Reading an antibody interface with an HPt domain, edit by edit

The target is an HPt (histidine phosphotransfer) domain-containing protein from Sphingomonadaceae, and the binder is an antibody Fv.

Target sequence: MSGPDQKMEMLRERFHRRAASDRAEMVVALRQGDLPQLLRLAHGLAGIAAIFGYREVSVRASALEDGIERELDGTALADLGGALIAALDEVGGSSCDRRT

Starting design: VH: EVQLQESGPSLVKPSQTLSLTCSVTGDSIADDLTSWIRKFPGNKLEYMGYIGARGRTKYHPSLKSRISITRDTSKNQHYLQLSSVTTEDTATYYCANRDMPYWGEGTLVTVSA VL: DIVLTQSPATLSVTPGDSVSLSCRASQSIDWELHWYQQKSHESPRLLIKYAFDSESGIPSRFSGSGSGTDFTLSINSVETEDFGMYFCQQDSIRNRTFGGGTKLEIK

Structure prediction before any mutation:
């Protein structure tokens, strides 16, 4: 395996672990109404997710970021957050613990 | 391909408002986000802020009290206003698109009495 | 604000040399580091986004690496058109900042 291919695979695996952690933090932040935390999580995902082929994550993260900045109501933000969480479930597969 | 061009006065007096226009060709600004950046003498770059596709703005905290970015989608233009300028605002001002792969040519604005 | 410190301030090299330009962030920014080139009398040009991802049309001699706080732009076999300023830029907390730049000049 060439060095560039191995390096990209390692970065993708790191992204998968980050996405799982971000998903968990986002669930908590939505429950608590922690808009600053939601904004930080959405902003980080919006930029990097598409690089690893997760365009839906990037699109949903951008939508949540915009909704927070536009001060949408809590119902609308919960819907946007739920859509992003659903997109994060597709990162690395549909099950979060099939791998040890 | 998107092209951007800055325009406005090259000389502004202290305490006045600096006003610049960014004209965009190749795409409609209704579908994209435009940023303003300036380069000071000595090659220091500063990100000033942006206006998004829906008109949402975000400004660098150090400029928030003095900056306004607006747009006119019918003219495909964005506008920068910076109030209460001092000589420290002398810089080359650029507009750029959302991810900053495309920048305008830049326009030098000198603030001098 | 996150401070980006670029070093060295100036690199003097002969065409054909390989060089590395450093950008160090005052706190972790993950992959949120981008590299720009600005040649004399030109606007900045995006080279590398997200520390490692080359922008379309950028020659393969340019590459980026790093994450967290320490980032490197590498130019393998410098060509005469490569001389100019190089800036790093970050966007990890939505307050974009730039490094002070490295001037790449002919020896």
């Amino acid at each position: 395996m060439s060095g560039p291919d191995q390096k990209m695979e390692m970065l993708r695996e790191r992204f998968h672990r980050r996405a799982a952690s971000d998903r968990a933090e986002m669930v908590v932040a939505l429950r608590q109404g922690d808009l600053p935390q939601l904004l930080r999580l959405a902003h980080g995902l919006a930029g990097i997710a598409a690089i690893f082929g997760y365009r839906e994550v990037s699109v949903r993260a951008s939508a949540l970021e915009d909704g927070i900045e536009r001060e949408l109501d809590g119902t609308a933000l919960a819907d946007l957050g739920g859509a992003l969480i659903a997109a994060l479930d597709e990162v690395g597969g549909s099950s979060c613990d099939r791998r040890t | 391909e998107v092209q951007l061009q800055e325009s406005g006065p090259s000389l502004v007096k202290p305490s006045q408002t600096l006003s610049l226009t960014c004209s965009v060709t190749g795409d409609s600004i209704a579908d994209d986000l435009t940023s303003w950046i300036r380069k000071f003498p000595g090659n220091k770059l500063e990100y000033m802020g942006y206006i998004g596709a829906r008109g949402r703005t975000k400004y660098h905290p150090s400029l928030k009290s003095r900056i306004s970015i607006t747009r006119d989608t019918s003219k495909n233009q964005h506008y920068l206003q910076l109030s209460s300028v001092t000589t420290e605002d002398t810089a080359t001002y650029y507009c750029a698109n959302r991810d900053m792969p495309y920048w305008g040519e830049g326009t030098l604005v000198t603030v001098s009495a | 604000d996150i401070v980006l410190t670029q070093s060295p301030a100036t690199l003097s090299v002969t065409p054909g040399d390989s060089v590395s330009l450093s950008c160090r962030a005052s706190q972790s920014i993950d992959w949120e580091l981008h590299w720009y080139q600005q040649k004399s009398h030109e606007s900045p040009r995006l080279l590398i986004k997200y520390a490692f991802d080359s922008e379309s049309g950028i020659p393969s001699r340019f590459s980026g690496s790093g994450s967290g706080t320490d980032f490197t732009l590498s130019i393998n076999s410098v060509e005469t058109e490569d001389f100019g300023m190089y800036f790093c830029q970050q966007d990890s907390i939505r307050n974009r900042t730039f490094g002070g730049g490295t001037k790449l000049e002919i020896k």

The site lies on the target's helices. It runs from a hydrophobic patch (Leu11, Phe15, Ile48, Ile51, Phe52) bordered by Arg14 and Arg18, past His43, to an acidic stretch (Glu65, Asp66, Glu69) beside Arg70. Antibody residues are labelled heavy or light and numbered sequentially along each chain. All structures and binding outcomes here come from computation, not measurement.

Trial 1. The edit is heavy L33R, in CDR-H1, where the leucine makes no steady target contact. The variant is predicted to bind more strongly than the starting design and becomes the current lead. The arginine has no steady contact either, though heavy Arg56 gains a hydrogen bond to the backbone of target Glu69. Positive charge may suit the acidic stretch nearby.

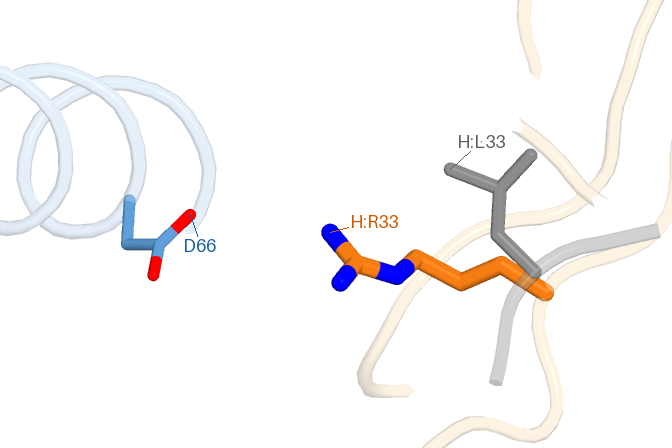
Heavy L33R near target Asp66, with the old binder laid onto the new pose (old side chain gray, new orange, target residues blue). Throughout, dashed lines are the polar contacts of just the one model drawn; only those that persist from model to model count as bonds in the text.

Trial 2. Heavy Y50H comes with light D30P and E32D. Heavy Tyr50 grazes target Glu69, light Asp30 forms a salt bridge with target Arg18, and light Glu32 brushes target His43 and Gly44. These edits are expected to weaken binding greatly, and no reliable pose emerges. Proline removes a charge and constrains CDR-L1, a plausible cause, but the edits cannot be separated.

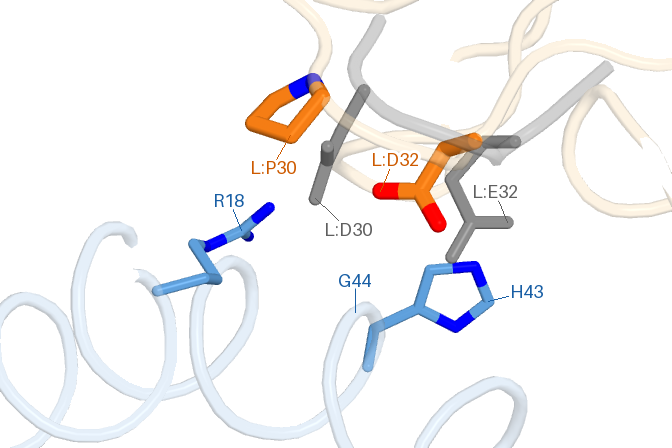
Light D30P and E32D with target Arg18, His43 and Gly44.

Trial 3. Light W31F replaces a CDR-L1 tryptophan resting against target Arg14, Phe15 and Ile48. The variant is thought to leave the binder far less able to bind, with no dependable placement on the target. In this version of the antibody, the smaller ring may cover too little of the patch.

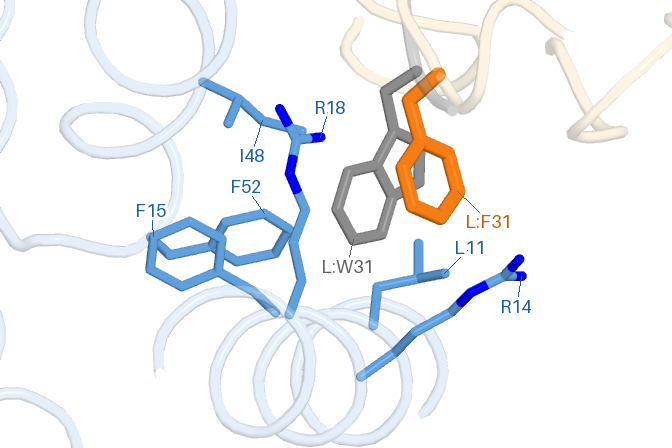
Light W31F with target Leu11, Arg14, Phe15, Arg18, Ile48 and Phe52.

Trial 4. Light Y50T and F52D alter CDR-L2, where Tyr50 lies over target Gly47, Ile48 and Ile51, and light Phe52 meets target Leu11, Ile48, Ile51 and Phe52. The variant is predicted to bind much less strongly than the current lead, and its pose is uncertain. Small polar side chains probably make poor partners for this oily surface.

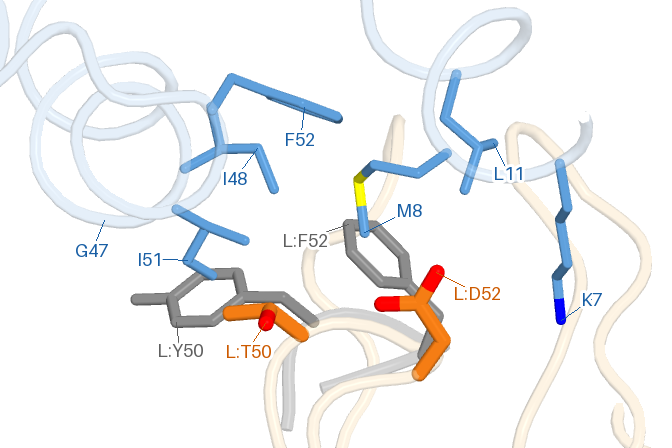
Light Y50T and F52D, laid onto the earlier pose, with target Leu11, Gly47, Ile48, Ile51 and Phe52.

Trial 5. Heavy R54W joins light E32D and A51E. Heavy Arg54, in CDR-H2, sits against the like-charged target Arg70; light Glu32 skims target His43 and Gly44; light Ala51 has no steady partner. The combination is expected to improve binding and becomes the current lead. Heavy Trp54 lies against target Asp66 and Arg70, and heavy Arg33 gains a salt bridge to Asp66. Light Glu51 and Asp30 both pair with target Arg14, which loses its hydrogen bond to light Ser67, while light Asp32 only grazes target Gly44. Relieved repulsion and better charge pairing may both contribute.

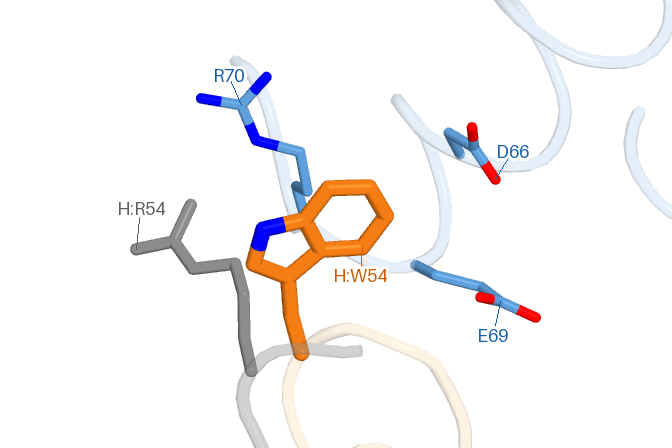
Heavy R54W with target Asp66, Glu69 and Arg70.

Trial 6. Heavy G52W puts a large ring at a CDR-H2 position with no steady contact. The variant is thought to be about as able to bind as the current lead, which stays. The tryptophan reaches target Asp66 and Glu69, but heavy Arg33 and Arg56 lose their contacts with Glu69. The gain and the losses may cancel.

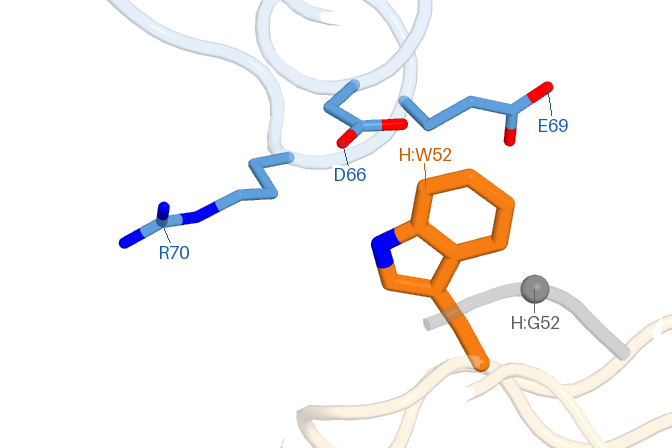
Heavy G52W with target Asp66, Glu69 and Arg70.

Trial 7. Light Y50R replaces the ring covering target Gly47, Ile48 and Ile51. Predicted binding falls far below that of the current lead. The pose shifts, the new arginine ends up near target Arg18, and light Asp30 loses its salt bridges. Lost packing and like-charge repulsion probably outweigh the new contacts the heavy chain finds.

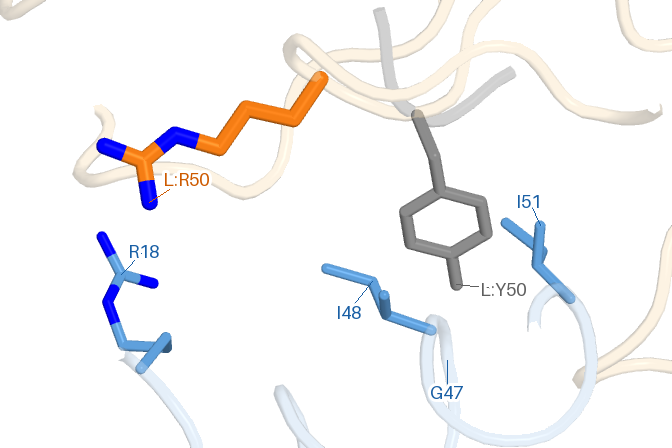
Light Y50R with target Arg18, Gly47, Ile48 and Ile51.

Trial 8. Light R96K swaps a CDR-L3 arginine that just reaches target His43. The edit is expected to leave binding about as it is, and is not kept. The lysine has no steady contact, and light Ile93 slips off target Arg40. Both lost contacts appear to matter little here.

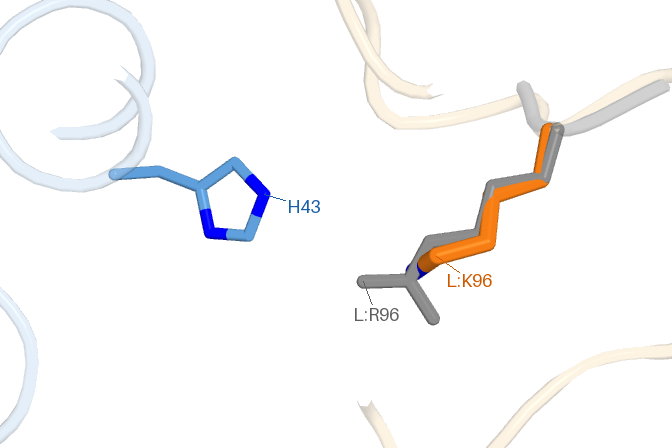
Light R96K with target His43.

Trial 9. Heavy Y50K and R98L accompany light D30N. Heavy Tyr50 brushes target Glu69; heavy Arg98, in CDR-H3, pairs with target Glu65; light Asp30 pairs with target Arg14 and Arg18. The variant is thought to be much less able to bind. It adopts a different pose in which none of the new residues holds a steady contact. Removing salt bridges at both ends of the site is a likely reason, though no edit is isolated.

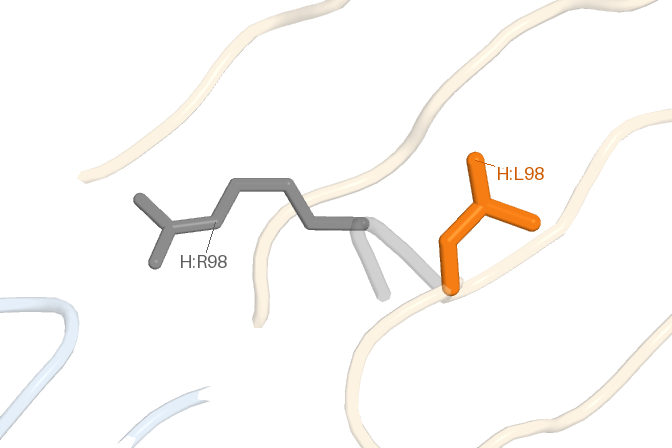
Heavy R98L, with the old binder laid onto the new pose and no target residue close enough to draw.

Trial 10. Heavy W54S and light I93S shrink side chains that rest on the target: the tryptophan on Asp66 and Arg70, the CDR-L3 isoleucine on Leu39, Arg40 and His43. The variant is predicted to bind less strongly than the current lead. Heavy Ser54 still touches target Arg70 and hydrogen-bonds to the Glu69 backbone, but light Ser93 merely grazes target His43, and heavy Arg33 loses its bridge to target Asp66. The new hydrogen bond apparently cannot repay these losses.

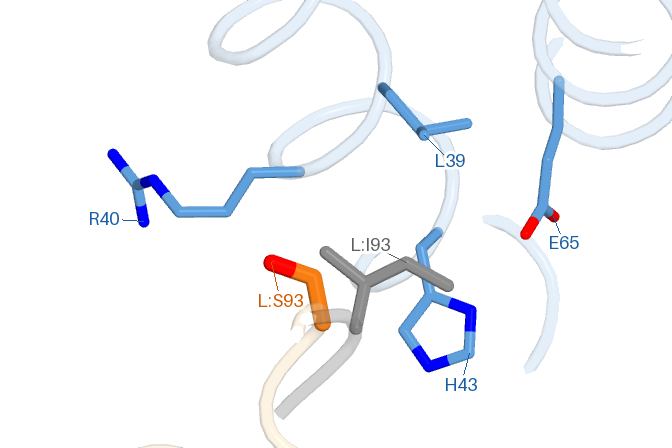
Light I93S with target Leu39, Arg40, His43 and Glu65.

Trial 11. Light F52L and D53Q change neighbours in CDR-L2. The phenylalanine nestles among target Met8, Leu11, Ile51 and Phe52, and the aspartate leans on Ile51. The pair is expected to weaken binding sharply, and no trustworthy pose results. Leucine is hydrophobic but may lack the ring's reach; the glutamine could also share the blame.

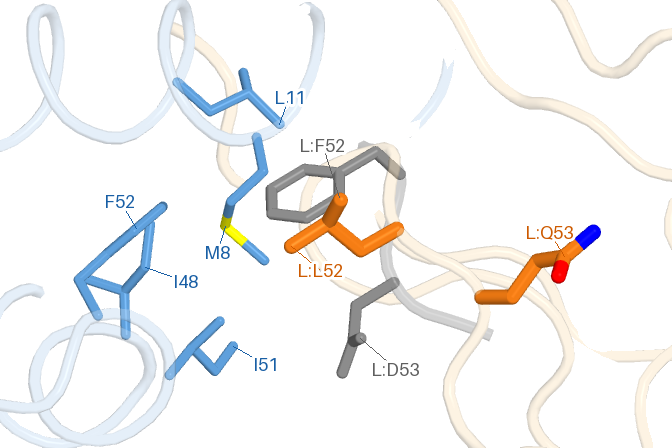
Light F52L and D53Q with target Met8, Leu11, Ile48, Ile51 and Phe52.

Trial 12. Light Y50F removes only the hydroxyl from the ring over target Gly47, Ile48 and Ile51. The variant is thought to leave the binder far less able to bind. The pose shifts and the phenylalanine makes no steady contact. In the starting design this tyrosine hydrogen-bonds to the backbone of target Gly47, so the hydroxyl may help seat it, although that bond is not evident in the current lead.

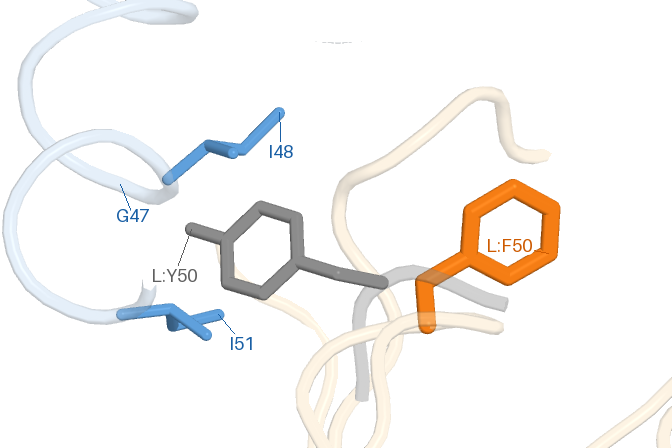
Light Y50F with target Gly47, Ile48 and Ile51.

Trial 13. Light D30G and R96P replace the aspartate paired with target Arg14 and Arg18 and the arginine grazing target His43. The prediction is for much weaker binding than the current lead. The pose moves, neither new residue holds a contact, and heavy Arg98 loses target Glu65. Every variant lacking light Asp30 has fared badly, which suggests its charge matters, but each carries other edits too.

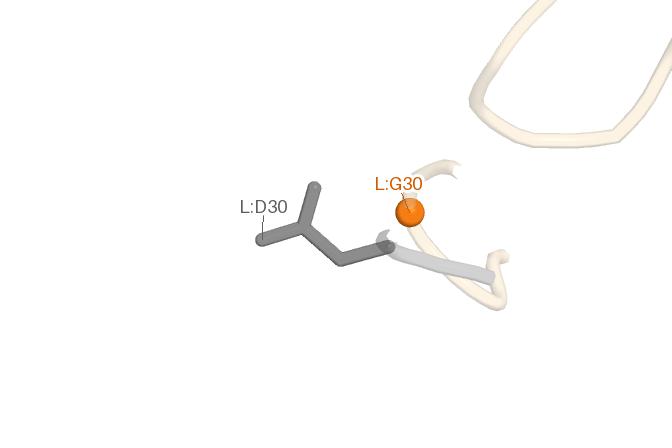
Light D30G, with the old binder laid onto the new pose and no target residue within drawing distance.

Trial 14. Heavy Y50Q and R56W change CDR-H2 residues that meet target Glu69, the tyrosine only faintly. Binding is expected to stay about the same, so the current lead stands. The glutamine has no steady contact, the tryptophan rests on Glu69, and heavy Lys58 replaces heavy Arg33 as that glutamate's salt-bridge partner. This region seems able to trade one contact for another.

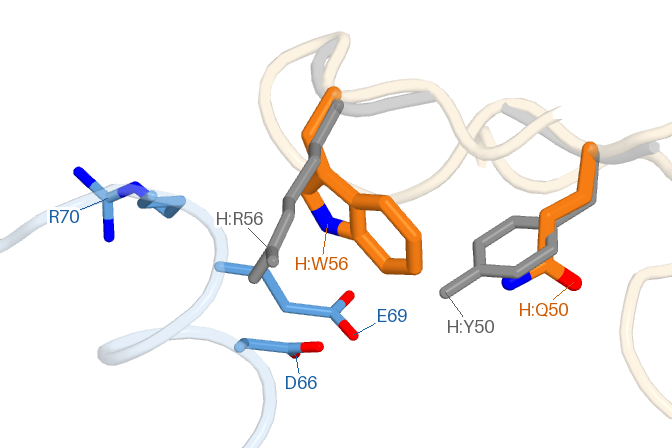
Heavy R56W and Y50Q near target Asp66, Glu69 and Arg70, with the old binder laid onto the new pose.

Trial 15. Light F52M alone replaces the ring set among target Met8, Leu11, Ile51 and Phe52. The variant is thought to be far less able to bind, and it finds no convincing pose. Methionine is nonpolar but flexible, so the patch probably needs a rigid aromatic shape as well as hydrophobicity.

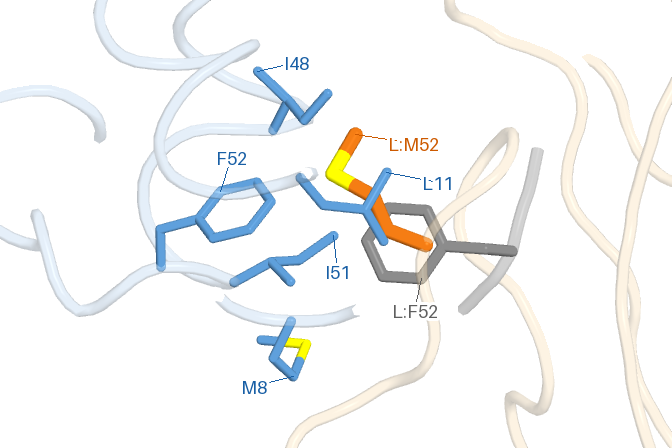
Light F52M with target Met8, Leu11, Ile48, Ile51 and Phe52.

Trial 16. Heavy A53Y replaces an alanine with no steady contact, and light D32A an aspartate that skims target Gly44. The variant is predicted to bind about as strongly as the current lead and is not adopted. The tyrosine only brushes target Asp66, and the new alanine has no steady partner. Both positions seem peripheral in this pose.

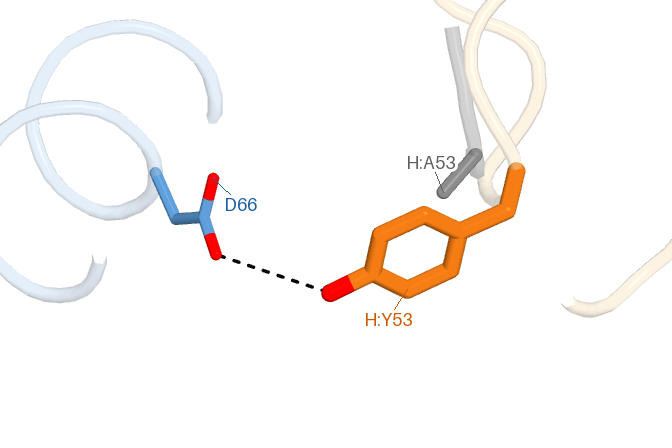
Heavy A53Y near target Asp66, with the old binder laid onto the new pose.

Trial 17. Heavy R56F comes with light W31F. The arginine rests on target Glu69, and the tryptophan on target Leu11, Arg14, Phe15, Ile48 and Phe52. The edits are expected to improve binding, giving a new current lead. Heavy Phe56 spans target Leu39 and Glu69, while light Phe31 keeps the tryptophan's partners except Leu11. Target Arg18 now pairs with light Asp32 and hydrogen-bonds to the backbone of light Asp30, and light Arg96 bonds to target His43. W31F alone fared very badly in trial 3, so its effect appears to depend on context, perhaps the acids from trial 5 or the accompanying R56F.

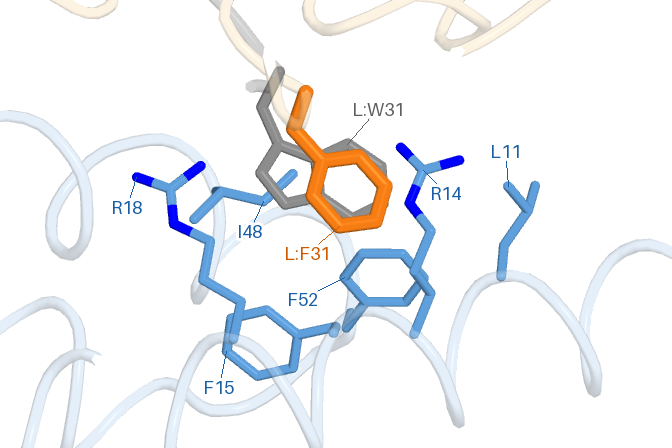
Light W31F with target Leu11, Arg14, Phe15, Arg18, Ile48 and Phe52.

Trial 18. Light S92Y and R94F put rings into CDR-L3, where the serine grazes target Arg40 and the arginine now has no steady contact. The variant is thought to be much less able to bind. Neither ring finds a steady partner, and light Asp30 loses its backbone hydrogen bond to target Arg18. These small contact changes do not explain so large a drop.

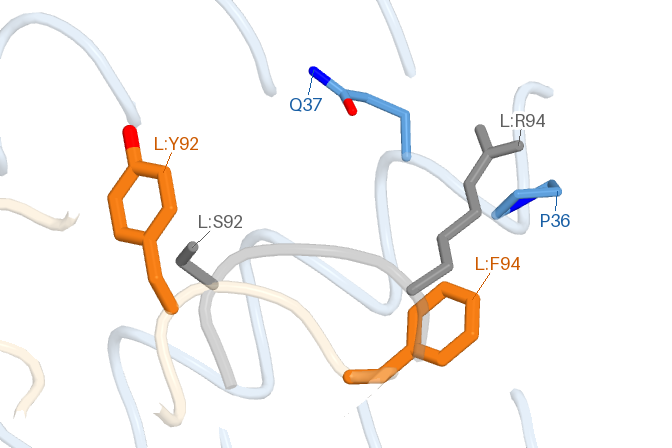
Light S92Y and R94F with target Pro36 and Gln37.

The best design is the lead from trial 17, carrying heavy L33R, R54W and R56F and light W31F, E32D and A51E. Its modelled interface is confident, and it is predicted to bind far better than the start.

Final design: VH: EVQLQESGPSLVKPSQTLSLTCSVTGDSIADDRTSWIRKFPGNKLEYMGYIGAWGFTKYHPSLKSRISITRDTSKNQHYLQLSSVTTEDTATYYCANRDMPYWGEGTLVTVSA VL: DIVLTQSPATLSVTPGDSVSLSCRASQSIDFDLHWYQQKSHESPRLLIKYEFDSESGIPSRFSGSGSGTDFTLSINSVETEDFGMYFCQQDSIRNRTFGGGTKLEIK

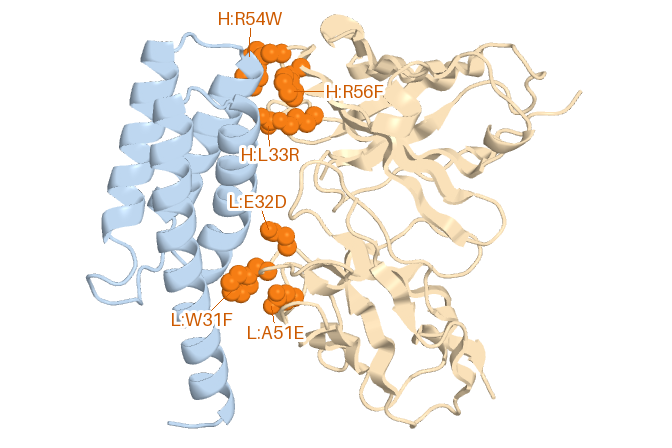
The final complex, with the target pale blue, the binder pale orange and side chains that differ from the start as orange spheres.

The predictions favor aromatic cover for the target's hydrophobic patch: tyrosine at light 50, phenylalanine at light 52, and a ring at light 31 whose best size depends on its surroundings. They favor acids at light 30, 32 and 51 facing target Arg14 and Arg18, and arginines at heavy 33 and 98 facing the acidic stretch. Heavy Trp54 and Phe56 add broad packing around target Arg70, Glu69 and Leu39, while light Asp91 and Arg96 and heavy Arg98 hydrogen-bond to target His43. Many of these residues were changed only in combination, or not at all, so their individual worth is uncertain.

Above all, the predictions argue against replacing light Tyr50 or Phe52, even conservatively. They also disfavor variants that remove light Asp30, shrink heavy 54 and light 93 together, or put rings at both light 92 and 94. Extra bulk at heavy 52 or 53 brings no expected gain.